# Fitting a minibinder to the helical face of uS10

A tyrosine stood in the middle of the site, projecting from a helix with nonpolar side chains on one side and an arginine close by. It belonged to the target, small ribosomal subunit protein uS10 from Annandia, and facing it was an 82-residue minibinder. All the structures and binding outcomes here were computed, not measured.

Target sequence: MNNLILRIIFKSFNFNLIYNEMIKIIEIVYLNGSNIRGPVCLPTKIEKFTLLTSPHTHKDSRDQYEIRTYKRFIDIIEPNEKIIESLMHIDLIAGVDINISVH

Starting binder: DVMTVDEFFKEKYEIGKKVAEAFKAVAGDDEDLDGSEEAQAFVANLSDEEIDAVFFGAYYAKKNVGDEELLRLFRRVIRALN

That tyrosine, target Y19, met D52, F55 and F56 on the binder's third helix. The binder's first helix laid V5, F8 and F9 around target I26, and its N-terminal loop ran beside target N35 and I36. Each candidate was made from the best design so far, called the parent, and compared with it. Replacements always refer to the binder.

## The third helix and target Y19

With F55→Y/F56→L, predicted affinity was lower than the parent's. The tyrosine at 55 added a hydrogen bond to target N16 but gave up contact with F15. Binder F56 had reached target Y19, M22, I23, I26 and P39, whereas leucine kept only I23 and P39. Poorer filling of that hydrophobic patch was a likely cost, although the two replacements could not be judged separately.

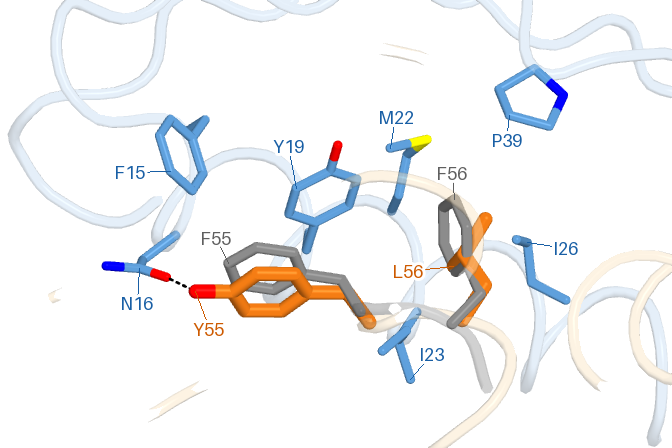
F55→Y/F56→L by target F15, N16, Y19, I23 and P39, with old side chains gray, new ones orange and target residues blue. These views use one predicted model apiece and draw its polar contacts as dashes; the description keeps to bonds found in a majority of the models.

D6→V/I51→G gave a large loss in predicted affinity. Binder D6, on the first helix, had only grazed target Y30, while I51 had rested against target F15. The candidate could not be placed reliably on the target. Glycine removes a packing side chain and tends to loosen a helix, which offered one explanation, but the valine may also have contributed.

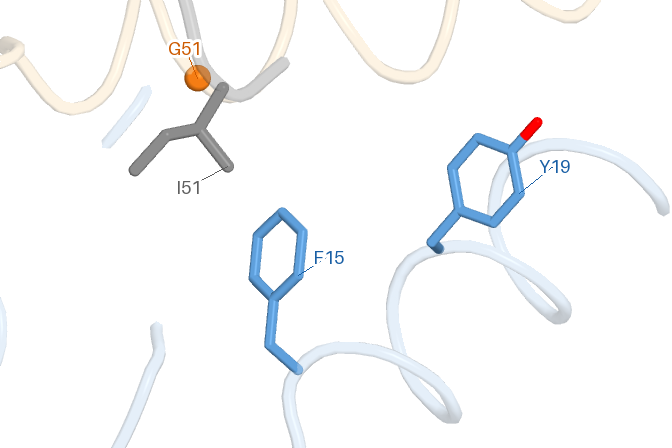
I51→G near target F15 and Y19.

D52→F was predicted to weaken binding severely. The aspartate had formed a hydrogen bond with target Y19 and a salt bridge with R72, on a neighboring strand. Phenylalanine can make neither and needs more room, which probably explained why no trustworthy complex emerged.

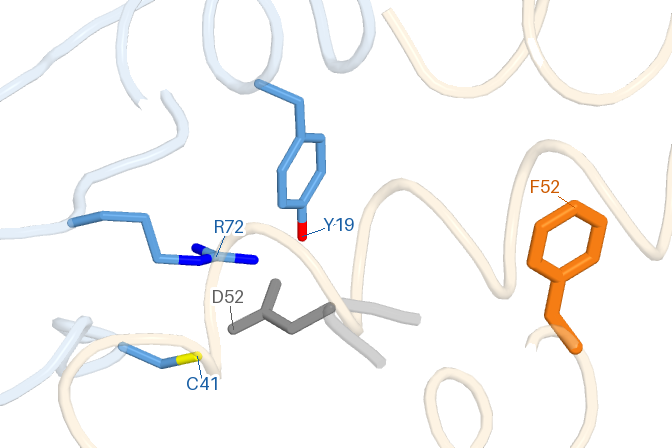
D52→F laid onto the parent's pose, with target Y19, C41 and R72.

For F55→D, computed affinity was far below the parent's. The ring had lain across target F15, N16 and Y19, and without it the binding geometry became uncertain. A short, charged side chain was presumably a poor match for two aromatic neighbors, offering little surface and being costly to strip of water.

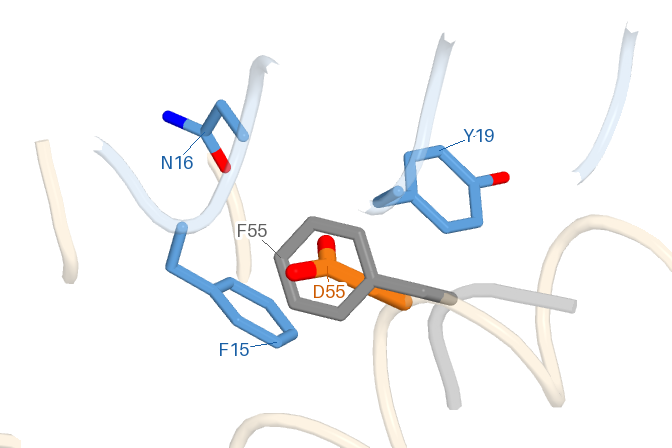
F55→D beside target F15, N16 and Y19.

## The chain ends and the aromatic contacts

T4→M brought a gain in predicted affinity. In the binder's N-terminal loop, threonine had scarcely reached target N35, while methionine lay against both N35 and R37. The backbone pairing also moved: binder M3 hydrogen-bonded to target G38 instead of I36, and binder V5 took over the bond to I36. Binder V2 left target N35 and I77 for V40. The longer, flexible side chain may have favored this new alignment of the loops. This candidate became the parent.

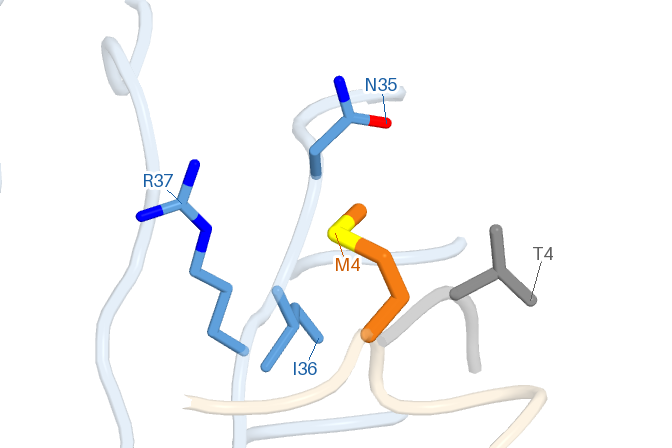
T4→M with target N35, I36 and R37, the old binder laid onto the new pose.

F9→Y/F55→Y weakened the modelled binding. Both rings kept their packing partners, and both gained hydrogen bonds, binder Y9 to target E27 and binder Y55 to target N16 and Y19. Meanwhile, binder M3 switched its backbone bond from target G38 back to I36, and M4 lost its packing against target N35. The new bonds may not have repaid the cost of desolvating the hydroxyls, but the contacts gave no clear explanation.

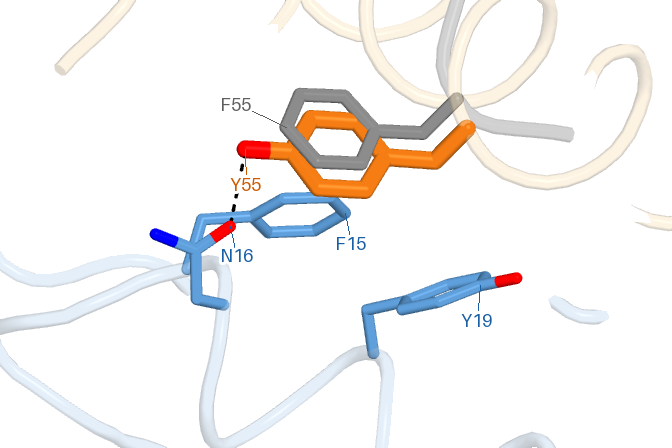
The F55→Y replacement of this pair, with target F15, N16 and Y19.

With D1→S/V2→A, predicted affinity was higher than the parent's. Binder D1 had lacked a stable partner, whereas serine made a backbone-to-backbone hydrogen bond with target Y30. Alanine surrendered the valine's contacts with target R37 and V40 and just brushed L31. The binder shifted, bringing M4 against target Y30 and moving V5 off target I26 and onto E27 and L31. Smaller residues, or removal of the negative charge, may have let the terminus settle differently. Both replacements were carried forward alongside M4.

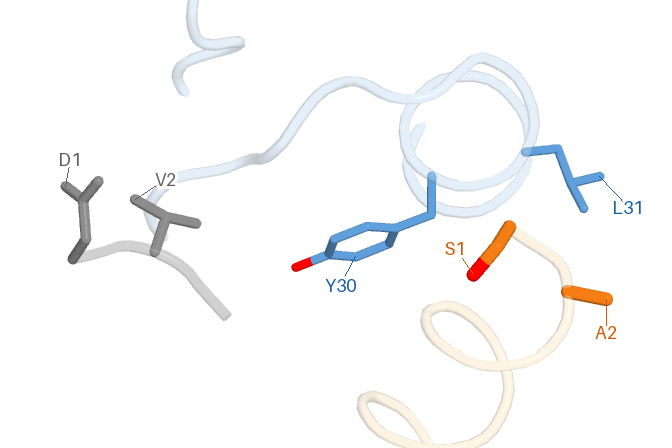
D1→S/V2→A with target Y30 and L31, the old binder laid onto the new pose.

F55→M/N82→R produced a loss in predicted affinity. Methionine touched the same target residues as the ring had, F15, N16 and Y19. At the binder's C-terminus, N82 had made only glancing contact with target F15 and N16, while the arginine and its neighbor L81 both leaned on F15. These contacts did not account for the loss. A flexible thioether may have fitted less well than a flat ring, or the arginine may have carried its own cost.

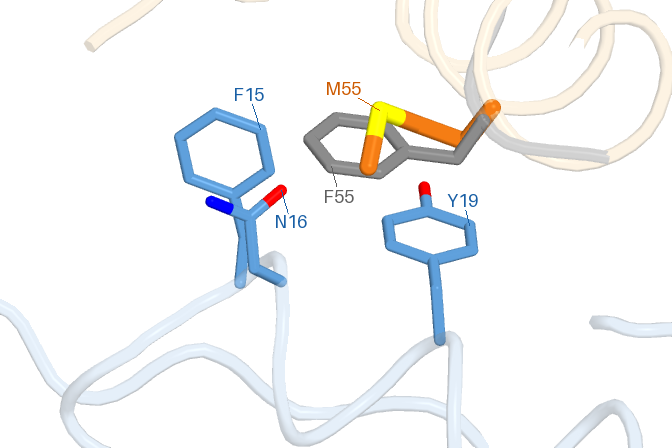
F55→M against target F15, N16 and Y19.

## Along the two contact helices and beyond

F8→P was predicted to weaken binding sharply. In the parent, this first-helix ring had touched target I26, Y30 and P39, spanning the target's helix and loop. The candidate had no dependable bound arrangement. Proline removed the ring and, lacking a backbone NH, probably disturbed the helix as well.

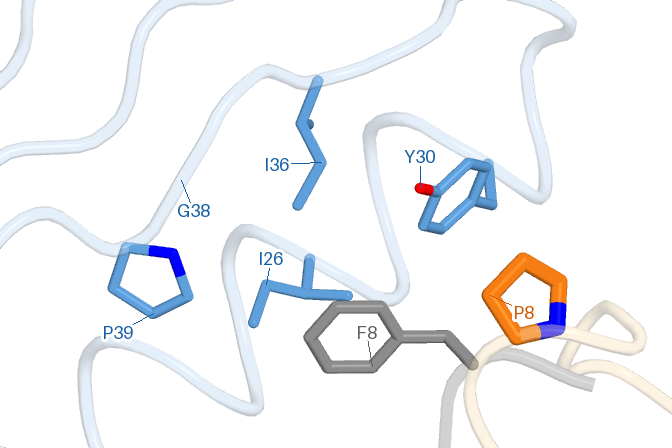
F8→P laid onto the parent's pose, with target I26, Y30, I36 and P39.

For D48→T/F56→I, computed affinity was much lower than the parent's. Binder D48 had sat against target C41, and F56 had covered the patch formed by target Y19, M22, I23, I26 and P39. No convincing complex was found. Like leucine earlier, isoleucine may have been too small for that patch, though again a second replacement clouded the attribution.

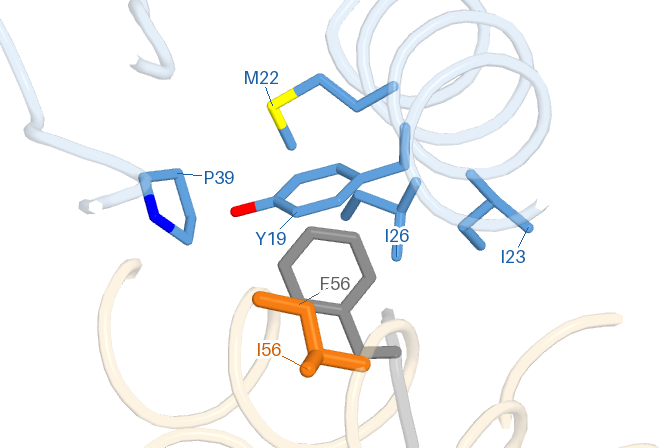
F56→I among target Y19, M22, I23, I26 and P39.

D52→S/K63→E led to a steep loss in predicted affinity. Both third-helix positions had made salt bridges, D52 to target R72 and K63 to target E27, and D52 had also hydrogen-bonded to target Y19. Serine removed one charge and glutamate reversed the other, potentially repelling E27. Either change could have been why the binder no longer docked reliably.

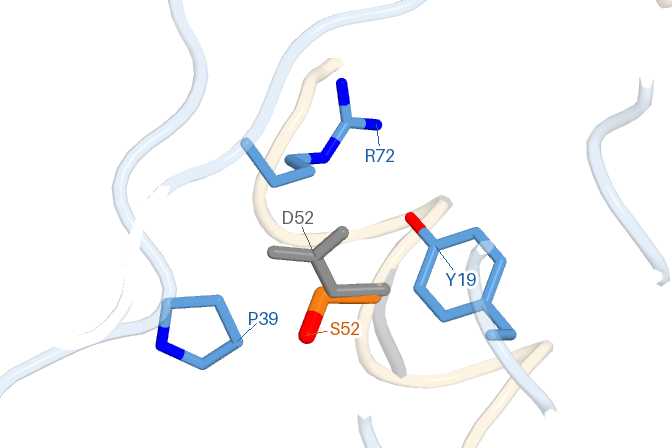
D52→S laid onto the parent's pose, with target Y19, P39 and R72.

F55→H greatly weakened the modelled binding. The parent's contacts with target F15, N16 and Y19 gave way to an uncertain placement. Histidine is aromatic but smaller and more polar than phenylalanine, so the result suggested that this spot needed a broad nonpolar face as well as a ring.

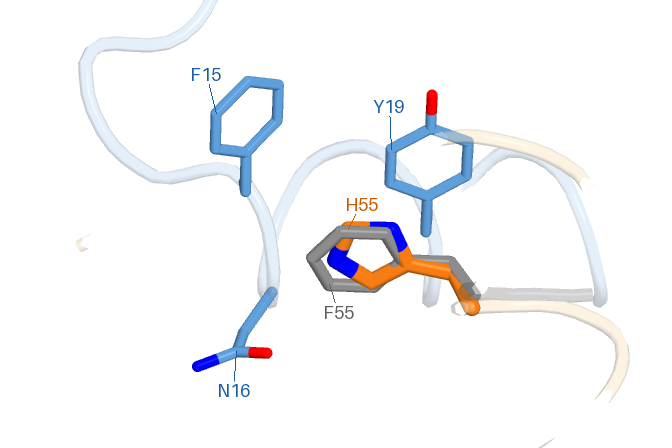
F55→H laid onto the parent's pose, with target F15, N16 and Y19.

With F8→I, predicted affinity fell far below the parent's. No credible binding mode replaced the one in which the ring had met target I26, Y30 and P39. Isoleucine kept both hydrophobicity and the backbone NH, so proline's effect on the helix was probably not the whole story earlier. Both replacements lacked the reach and flat shape of phenylalanine.

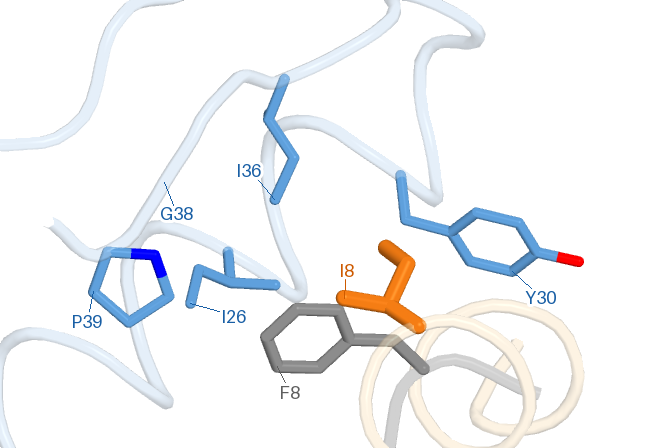
F8→I near target I26, Y30, I36 and P39.

V65→F caused a large loss in predicted affinity. The valine sat in a binder loop with no consistent target contact, yet the candidate could not be positioned with confidence. Interface contacts did not explain this, though the bulkier ring might have upset the binder's own fold.

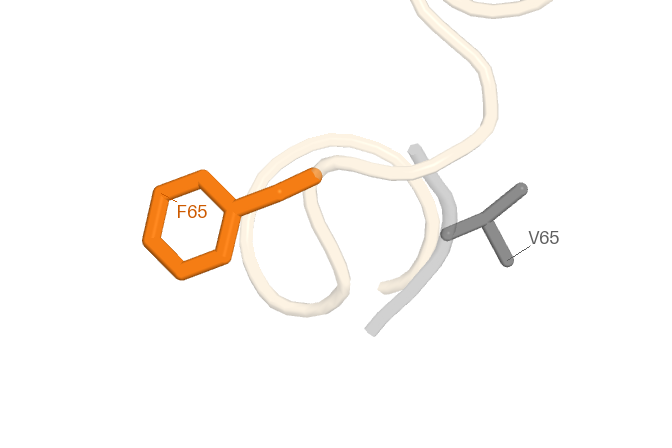
V65→F laid onto the parent's pose, with no target residue near enough to draw.

F9→M was expected to weaken binding substantially. The ring had rested on target I23 and I26, whereas methionine touched I26 and Y30 in a shifted complex. Binder S1 and M4 lost their contacts with target Y30, while M3 and M4 picked up backbone hydrogen bonds to target I36 and N35, respectively. Together with the tyrosine tried here, this hinted that a rigid, wholly nonpolar ring suited the two isoleucines best.

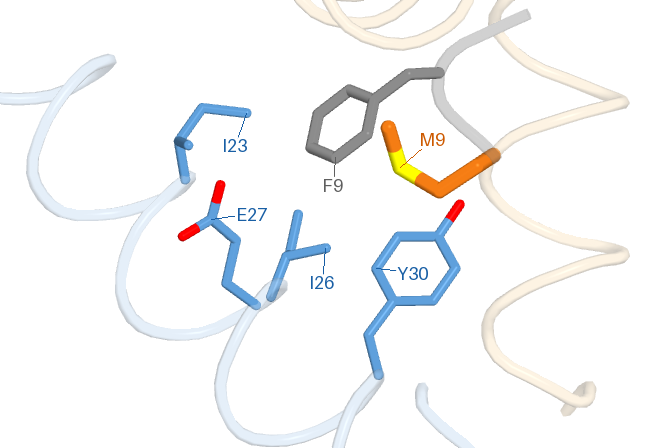
F9→M with target I23, I26, E27 and Y30.

## Target N16 and the rim of the site

K12→I/F55→Y yielded a gain in predicted affinity. Neither lysine nor isoleucine at binder position 12, on the first helix, held a lasting target contact. Binder Y55 preserved the packing against target F15, N16 and Y19, adding a hydrogen bond to N16 and a backbone hydrogen bond with Y19. The binder also shifted: S1 and M4 left target Y30, M3 paired with target I36, and V5 moved from target E27 to I26 and V29.

Tyrosine at 55 had already appeared in two losing candidates, once with these same hydrogen bonds, so the bonds alone did not guarantee a gain. Its earlier partners may have masked a benefit, or I12 may have helped indirectly through the binder's own packing. Neither replacement was tested alone, and both passed into the new parent.

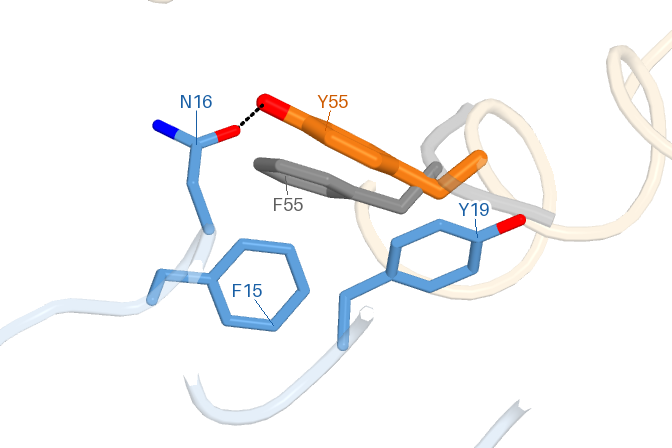
F55→Y, made together with K12→I, beside target F15, N16 and Y19.

A2→V left predicted affinity about where it was. In this parent, the alanine touched target I77, and restoring valine added contacts with target N35 and R37. The extra contact at a presumably mobile chain end seemed to be worth little, and the parent kept its alanine.

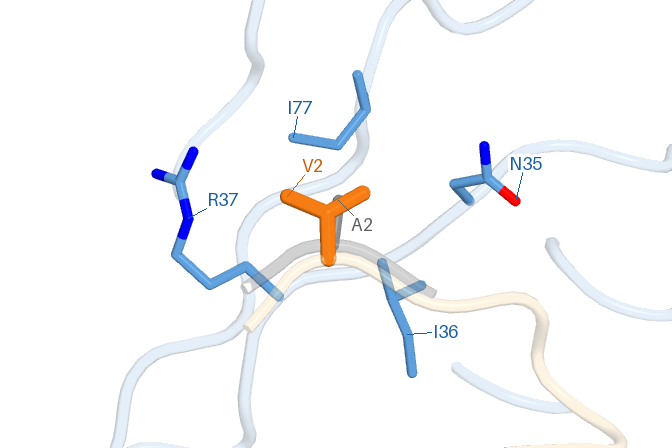
A2→V near target N35, I36, R37 and I77.

For D6→L/N82→S, computed affinity was far lower than the parent's. Binder D6 had only skimmed target Y30, but N82 by now had a hydrogen bond to target N16. The candidate gave no reliable complex. Serine may have been too short to keep that bond. However, both candidates with a hydrophobic residue at position 6 fared badly, so a role for the aspartate could not be excluded.

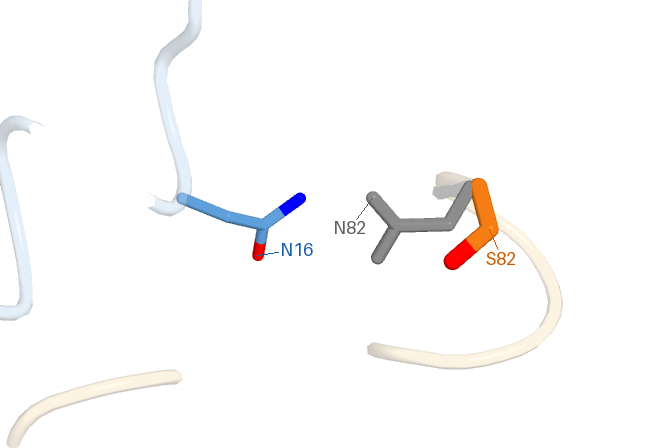
N82→S laid onto the parent's pose, with target N16.

## The interface as a whole

The best design was the K12→I/F55→Y candidate, which carried D1→S/V2→A/T4→M/K12→I/F55→Y relative to the start. Its predicted binding was far better than the starting binder's, and its interface was modelled with confidence.

Final binder: SAMMVDEFFKEIYEIGKKVAEAFKAVAGDDEDLDGSEEAQAFVANLSDEEIDAVYFGAYYAKKNVGDEELLRLFRRVIRALN

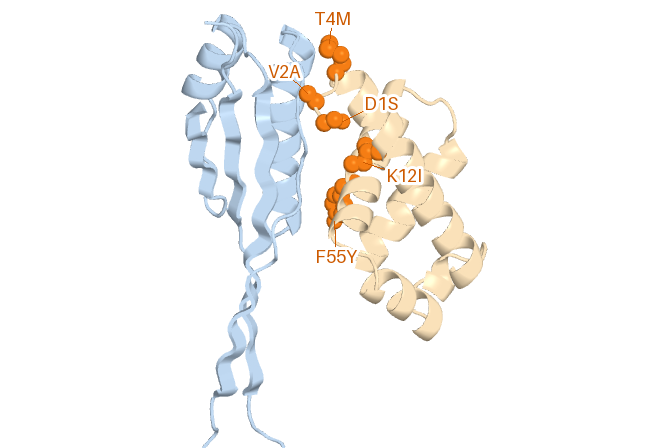
The whole final complex, with the target pale blue, the binder pale orange and side chains that differ from the start as orange spheres.

The predictions favored large aromatic side chains along the target's helix. Binder F8 spanned target I26, I36 and P39, binder F9 covered I23 and I26, and binder F56 filled the patch between Y19 and P39. At position 55, facing target F15, N16 and Y19, they favored phenylalanine or, in company with I12, tyrosine. Binder V5, I51 and Y59 extended this packing, and an aspartate at 52 supplied the charge to pair with target R72.

At the edges, the predictions favored methionine at binder position 4, the small pair S1 and A2 (with valine about as good at 2), and backbone pairing with the target loop around I36. Support for keeping binder D6, D48, I51, F56, K63 and N82 came only from paired replacements and was less certain. The clearest things to avoid were trading away the ring at 8 or 9, placing a small polar or charged side chain at 55, swapping the acid at 52 for a bulky hydrophobe, and enlarging the loop valine at 65 to phenylalanine.